Engineer: How does a binder grip a surface where acidic side chains crowd around hydrophobic patches? That is the problem posed by our target, a Eubacteriales protein annotated with a prokaryotic membrane lipoprotein lipid attachment site profile.

The target sequence is: MSCPNCKCNKSKISNDEYEELKEYFKDEIQDYKIVDYIKDNGNHSSYVEVELEDYIVEIEDIDTDNLNLDKVIDALIRNSVK

The starting antibody Fv, numbered sequentially along each chain, is: VH: EVQLVQSGPELKKPGASVKVSCKASGYTKTGSFLNWVRQAPGQGLEWMGWIFTGVGVTTYADDFKGRFVFSLDTSVSTAYLQISSLKAEDTAVYYCERDGSEDNWGQGTLVTVSS VL: DIQVTQSPSSLSASVGDRVTITCITSTDIRRSMNWYQQKPGKVPKLLISGKLTLQPGVPSRFSGSGSGTDFTLTISSLQPEDVATYYCLQFRLSDRTFGQGTKVEIK

Predicted structure:
């Protein structure tokens, strides 16, 4: 039996795998915050700074409107597994 | 303190396969990202990808998609790197490393591919 | 697909000299840069993690600077035990890329 997601050139994980990663990141995340900055071209932008147990990760491609823990976790998972 | 202990050196011919093991010892963790890193003789470090040891989800660097397969046997807390269709250019030391800031590297496994 | 260019590839300096190693990335990685030391015959050791955080037990003569695309590791006063190859590692999101390394020797 082949992995359906592997054959489609799409990096998808099963619901069970997603839930294990979600629990991992719930334990690892100490805090998160939105950081606003000005790009070299003068435009405003933002990213999310996530404090994990041992280091800090910065997420740029995340919608910061109504940011919550579930959105942060989802972004960490998407960026850890392609 | 967790130690990563890797399998011993391997001498292989081109076209063969090899399976390098990386066993975690010291204490049990639920899961973590385990990196695989290659260093050819006299060369720099190359990140090969990682595997999440909880459930075996993998990410491979572009140059390592294909002949390189990461896997797990969670019953013995061991991760594996399998390399198929070995080439001379695969001669290198292969490291496993637990992602994070704790200096958690395996001792390295030398794989030599010689015709 | 982030490229990392590390320079110089090697250098030779006297004890007490200030040593500077540079990594330049092809895209803005903010502060997602680690620095590693690998002494001959040893496994790599993390010196400085992202946000220029000096790891426990690493001498204060080591420091990191930079953000965005230009990053520098500085050894303020080179010591004999600092003979090693140094690597930067960008870790923006799911990609990891090592610099090619800088071999540091004592004259």

Analyst: Every structure and outcome here is computed, not measured. Initially, heavy-chain F33 and F52 lie against the target's helical L21 and Y24, while light-chain arginines meet its glutamates. Each design builds on, and is compared with, the best design so far.

Engineer: Do light-chain F91->W and S94->T improve complementarity?

Analyst: No, predicted binding worsens. In CDR-L3, F91 grazes target Y55 and I56, and S94 hydrogen-bonds to target N79 and K82. Both replacements are bulkier and may crowd the loop, but the variant has no reliable placement to confirm this.

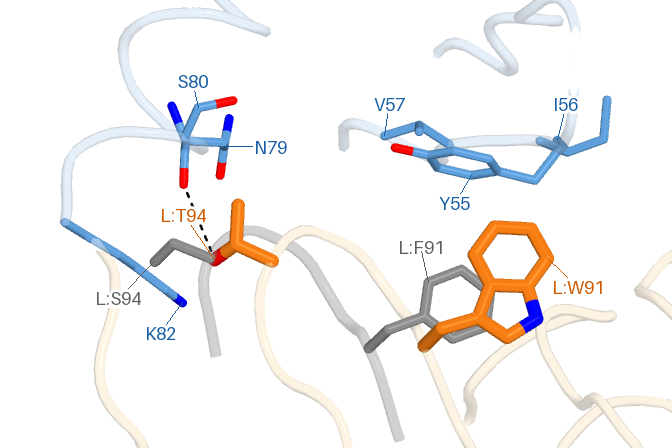
Light-chain F91->W and S94->T near target Y55, I56, N79 and S80, with old side chains gray, new ones orange and target residues blue. In every panel, a dashed line is a polar contact in that particular model; a bond that most other predictions lack is treated as absent in the text.

Engineer: Determine whether binding rises after heavy-chain S101->G and light-chain D95->S.

Analyst: It is predicted to fall. S101 in CDR-H3 hydrogen-bonds to the target's D54 backbone, and D95 in CDR-L3 brushes target K82. A hydroxyl and a charge go together, and the uncertain pose implicates neither specifically.

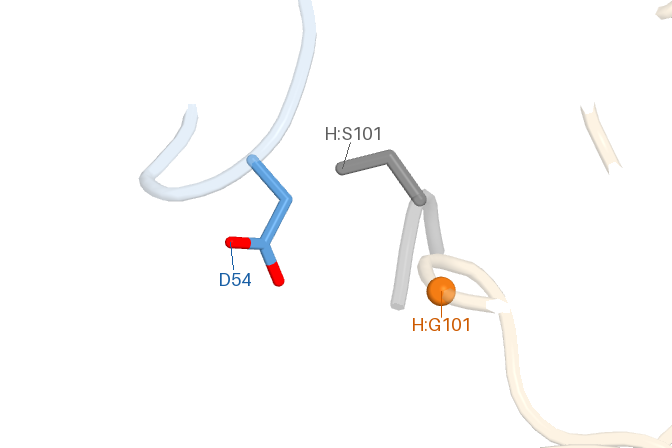
Heavy-chain S101->G by target D54, overlaid on the earlier pose.

Engineer: Is heavy-chain F33->N expected to keep, gain or lose binding?

Analyst: It is likely to lose binding. F33 in CDR-H1 rests against target L21, Y24, F25 and S80. The new pose is unresolved, but small, polar asparagine probably covers this hydrophobic patch poorly.

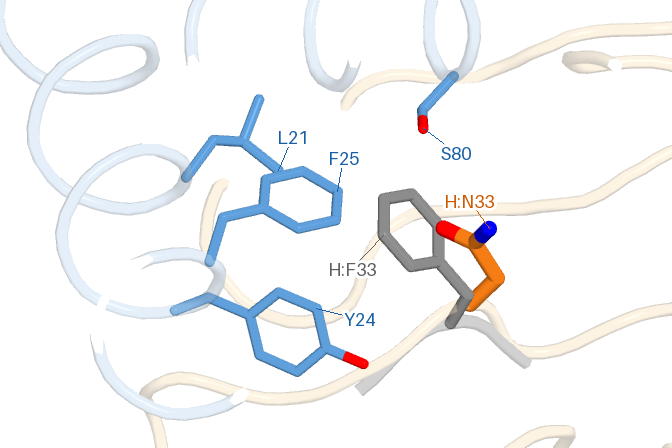
Heavy-chain F33->N by target L21, Y24, F25 and S80, overlaid on the earlier pose.

Engineer: Tell me plainly whether heavy-chain G100->D helps or harms.

Analyst: It harms predicted binding. G100 in CDR-H3 has no lasting target contact, and the variant cannot be placed reliably. Aspartate might repel nearby target D54 or restrict the loop.

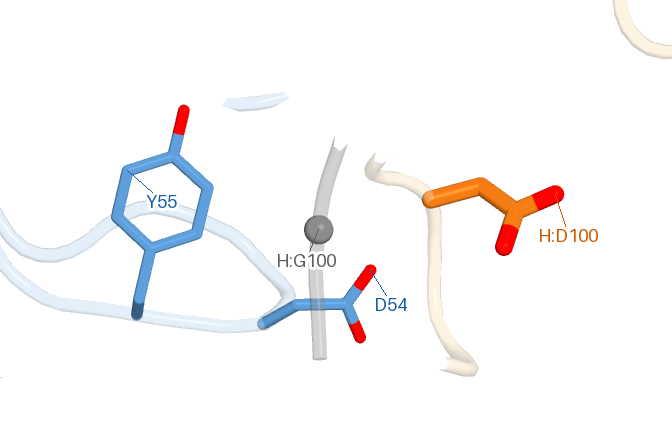
Heavy-chain G100->D by target D54 and Y55, overlaid on the earlier pose.

Engineer: Can heavy-chain W50->H and F52->W be regarded as beneficial?

Analyst: No, they are predicted to be detrimental. In CDR-H2, W50 packs against target S80 and hydrogen-bonds to its backbone, while F52 covers target E20, L21 and Y24. No dependable pose emerges, though resizing both rings may spoil the fit.

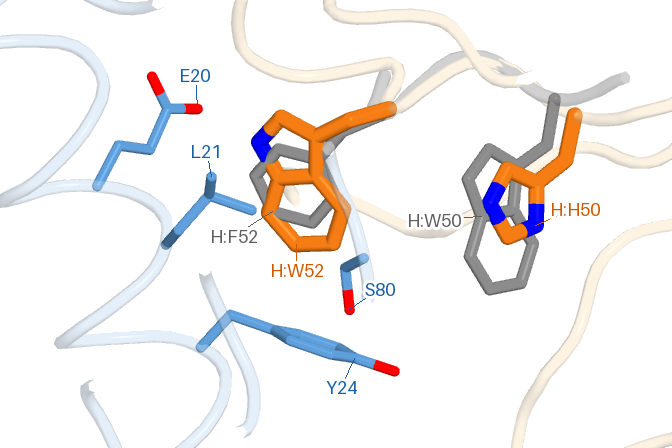
Heavy-chain W50->H and F52->W with target E20, L21, Y24 and S80.

Engineer: Does heavy-chain G31->R improve complementarity?

Analyst: Yes, predicted binding improves. Glycine in CDR-H1 only skims target Y24, whereas arginine forms salt bridges with target E20 and D27. Its reach and positive charge apparently suit this acidic helix, and it is carried forward.

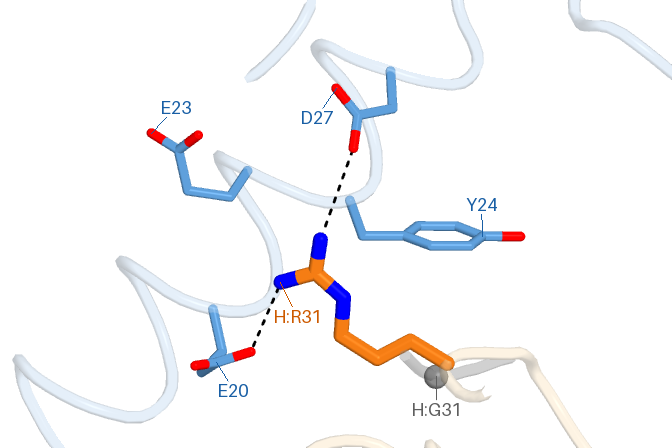
Heavy-chain G31->R with target E20, E23, Y24 and D27.

Engineer: Determine whether binding rises after heavy-chain W50->D and G100->E.

Analyst: It falls sharply in the prediction. The tryptophan against target S80 is gone, and a carboxylate replaces the glycine bordering target D54. Lost packing and repulsion are both plausible, but the new contacts are unknown.

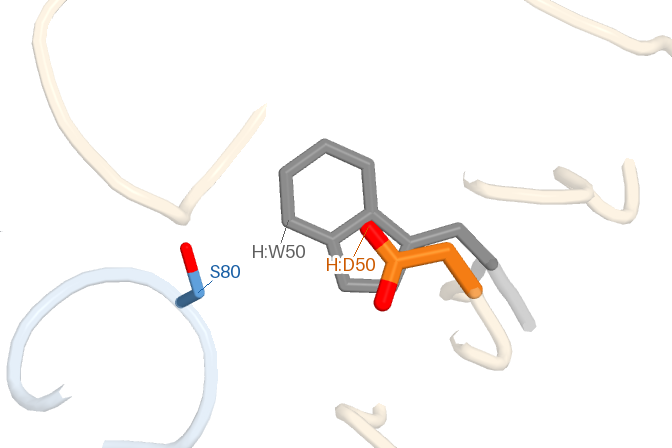
Heavy-chain W50->D with target S80.

Engineer: Should heavy-chain F33->L with light-chain R30->S keep, gain or lose binding?

Analyst: They are likely to lose it. Leucine lacks F33's broad ring, and serine cannot reproduce the salt bridge from R30 in CDR-L1 to target E60, or its packing against Y37, Y47 and E58. The pose is uncertain, and either substitution could matter.

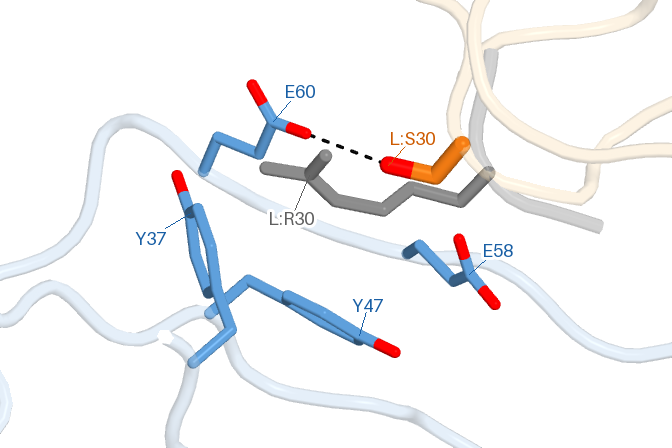
Light-chain R30->S with target Y37, Y47, E58 and E60.

Engineer: Do heavy-chain F33->L and light-chain K51->V help or harm?

Analyst: They harm predicted binding greatly. Besides the missing ring, valine removes the charge with which K51 in CDR-L2 pairs with target E51, beside Y55 and I56. That may deepen the loss, though no trustworthy pose shows it.

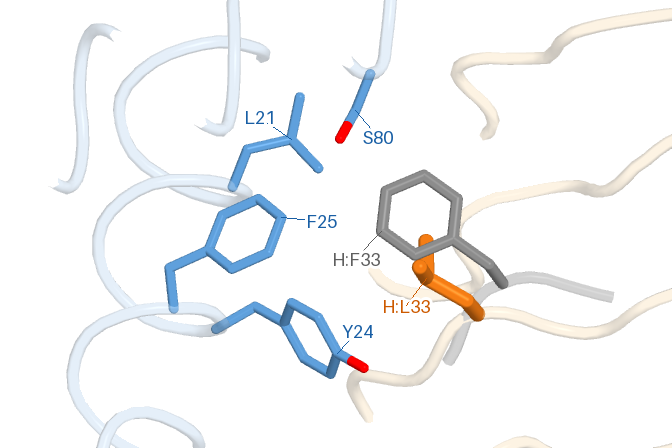
Heavy-chain F33->L with target L21, Y24, F25 and S80.

Engineer: Can light-chain I29->K and R96->Y be considered beneficial?

Analyst: Yes, the predicted gain is large, and both are carried forward. In CDR-L1, I29 skims target E58 and K29 skims E60. In CDR-L3, R96 grazes target Y55 and Y96 makes no lasting contact. Elsewhere, light-chain R30 gains a salt bridge to target E58 and light-chain S32 meets Y55, while heavy-chain F33 and W50 lose interactions with S80. The benefit seems indirect, and neither substitution is isolated.

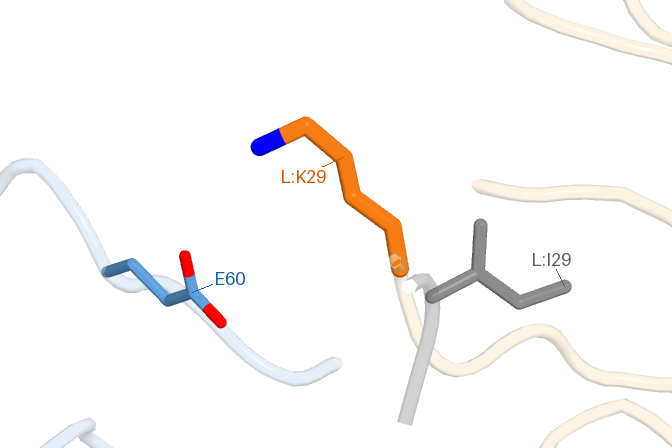
Light-chain I29->K with target E60.

Engineer: Do heavy-chain S32->P and light-chain L93->I improve complementarity?

Analyst: No, predicted binding worsens greatly. S32 in CDR-H1 just brushes target Y24, while L93 in CDR-L3 nestles among target F25, V57, L76 and N79. Proline may distort its loop, or isoleucine's branching may fit badly, but the pose is unresolved.

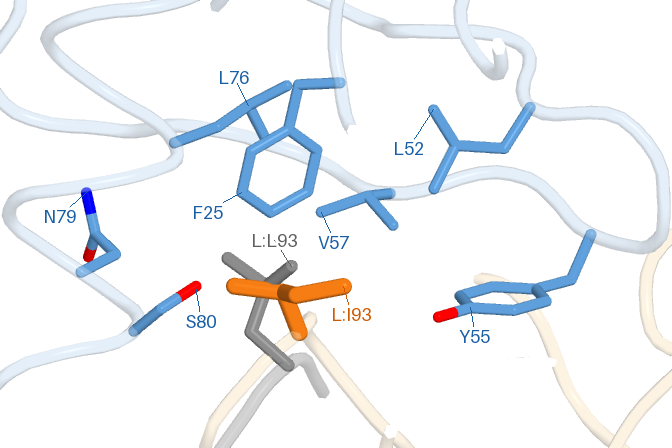
Light-chain L93->I with target F25, V57, L76 and N79.

Engineer: Determine whether binding rises after heavy-chain R31->K and light-chain K51->R.

Analyst: It is predicted to fall. Both keep their salt bridges, to target E20 and E51 respectively. However, K31 loses arginine's packing along target E20, E23 and Y24, and R51 loses lysine's backbone hydrogen bonds to target L52, E53 and D54. Shape seems to matter alongside charge.

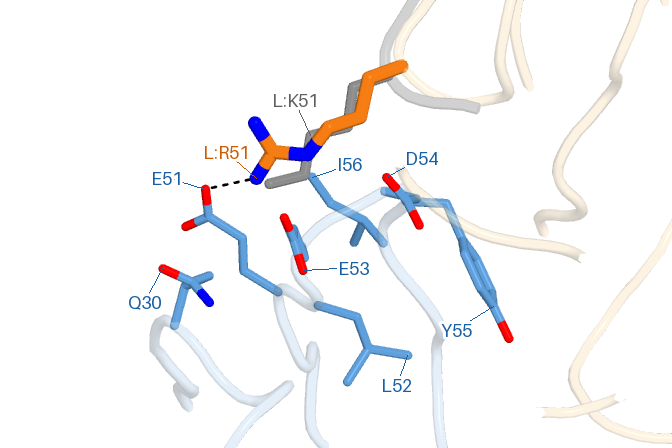
Light-chain K51->R with target E51, L52, E53, D54 and Y55.

Engineer: Are heavy-chain R31->E and W50->P expected to keep, gain or lose binding?

Analyst: They are likely to lose a great deal. E31 puts a like charge beside target E20 where arginine makes a salt bridge, and proline gives up tryptophan's packing against target S80. Both probably contribute.

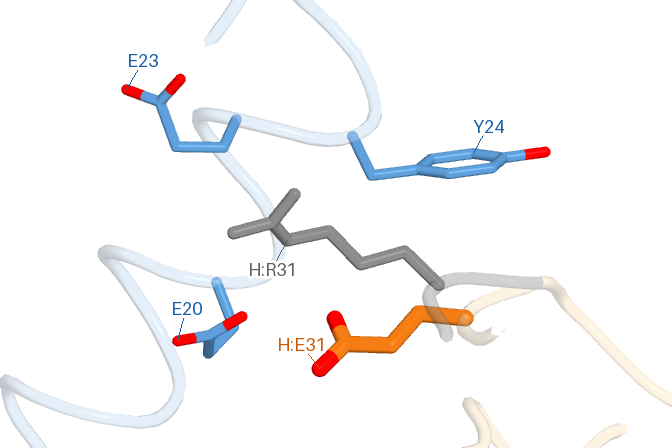
Heavy-chain R31->E with target E20, E23 and Y24.

Engineer: Tell me whether heavy-chain F33->Y and light-chain S94->T help or harm.

Analyst: They harm predicted binding severely. Y33 keeps target Y24 but loses L21 and F25, perhaps because its hydroxyl fits the nonpolar patch badly. T94 keeps the hydrogen bond to the target's N79 backbone and touches K82, but drops the bond to S80. Their effects cannot be separated.

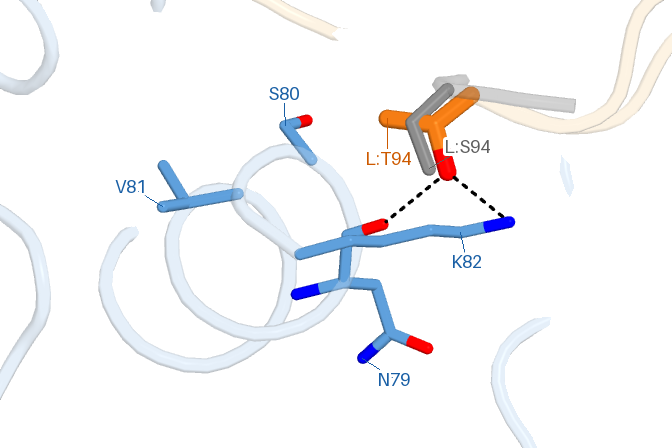
Light-chain S94->T with target N79, S80, V81 and K82.

Engineer: Can heavy-chain S32->H and light-chain Y96->R be regarded as beneficial?

Analyst: Yes, they are predicted to be, and both are kept, restoring the original R96. Histidine, like serine, only grazes target Y24, and arginine again skims Y55. Heavy-chain F33 and W50 regain their interactions with target S80, and heavy-chain T59 bonds to the K82 backbone, although heavy-chain R31 loses packing. A shift in seating may explain the gain.

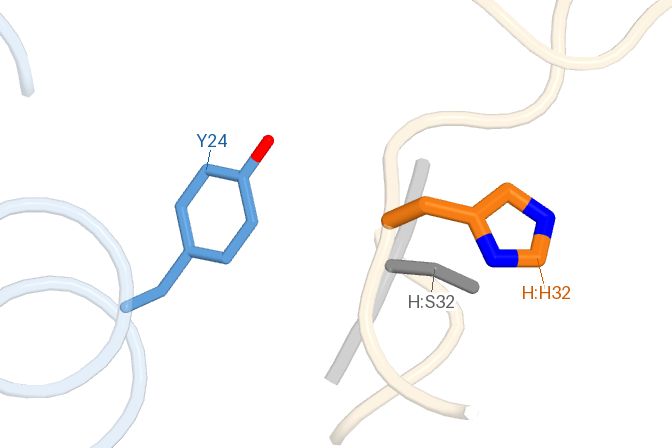
Heavy-chain S32->H with target Y24.

Engineer: Does light-chain R30->G improve complementarity?

Analyst: No, predicted binding worsens. Arginine lies against target Y47 and E58, whereas glycine scarcely reaches E58. Light-chain R31 picks up contacts with target Y47, E49 and E58, apparently too little to compensate, and heavy-chain T59 loses its bond to K82.

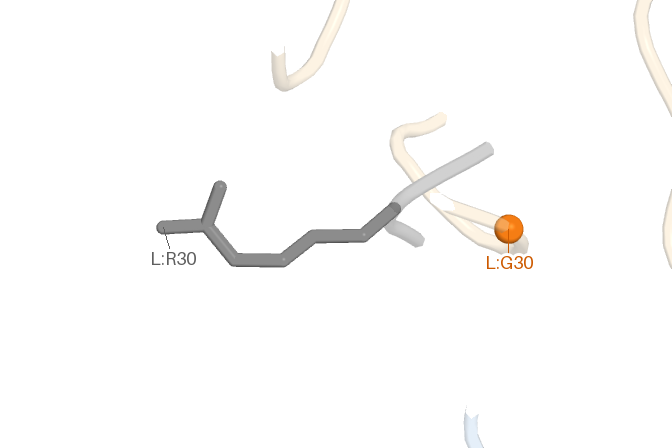
Light-chain R30->G, with the old binder overlaid on the new pose.

Engineer: Determine whether binding rises after light-chain D95->S.

Analyst: It is predicted to fall steeply. Neither residue holds a lasting target contact, though heavy-chain T59 loses its bond to the target's K82 backbone. The contacts do not explain so large a loss. Aspartate may support the shape of CDR-L3.

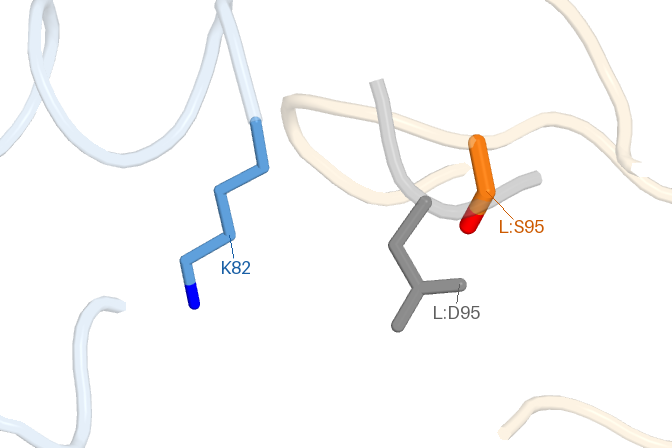
Light-chain D95->S with target K82.

Engineer: Should light-chain R30->E and S32->M keep, gain or lose binding?

Analyst: They are likely to lose much of it. In CDR-L1, E30 abandons target Y47 and E58, plausibly repelled by the acidic strand. M32 packs against target I56 but cannot make serine's hydrogen bond to its backbone. Heavy-chain F33 and W50 also lose interactions with target S80.

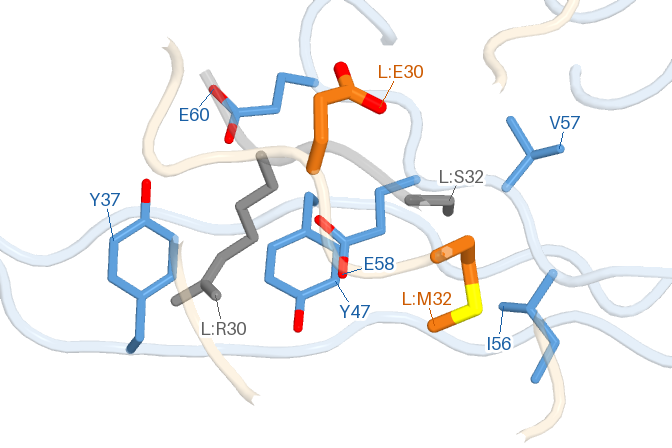
Light-chain R30->E and S32->M with target Y47, I56, E58 and E60.

Engineer: Which design is best overall?

Analyst: The one carrying heavy-chain G31->R and S32->H with light-chain I29->K. Its predicted binding is far better than the start's, with moderate confidence in the interface.

Its sequence is: VH: EVQLVQSGPELKKPGASVKVSCKASGYTKTRHFLNWVRQAPGQGLEWMGWIFTGVGVTTYADDFKGRFVFSLDTSVSTAYLQISSLKAEDTAVYYCERDGSEDNWGQGTLVTVSS VL: DIQVTQSPSSLSASVGDRVTITCITSTDKRRSMNWYQQKPGKVPKLLISGKLTLQPGVPSRFSGSGSGTDFTLTISSLQPEDVATYYCLQFRLSDRTFGQGTKVEIK

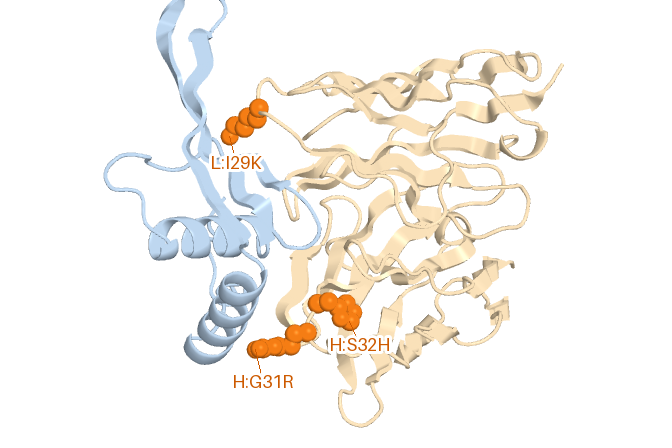
The final complex, with the target pale blue, the binder pale orange and changed side chains as orange spheres.

Engineer: What does this target want from a binder?

Analyst: The predictions favor a hydrophobic center with positive charge around it. Heavy-chain F33 and F52 supply rings for the target's L21 and Y24 patch, heavy-chain W50 covers S80, and light-chain L93 meets V57 and L76. They favor heavy-chain R31 by target E20, light-chain K51 by E51, and light-chain R30 along Y47 and E58. Small polar residues, light-chain S32 and S94 and heavy-chain S101, supply hydrogen bonds. Many of these preferences rest on paired substitutions, so the firmest are heavy-chain F33 and R31 and light-chain R30 and D95.

The predictions disfavor adding acids beside the target's carboxylates, trading away those rings, and assuming that a similar side chain, or a position with little contact, is safe to swap.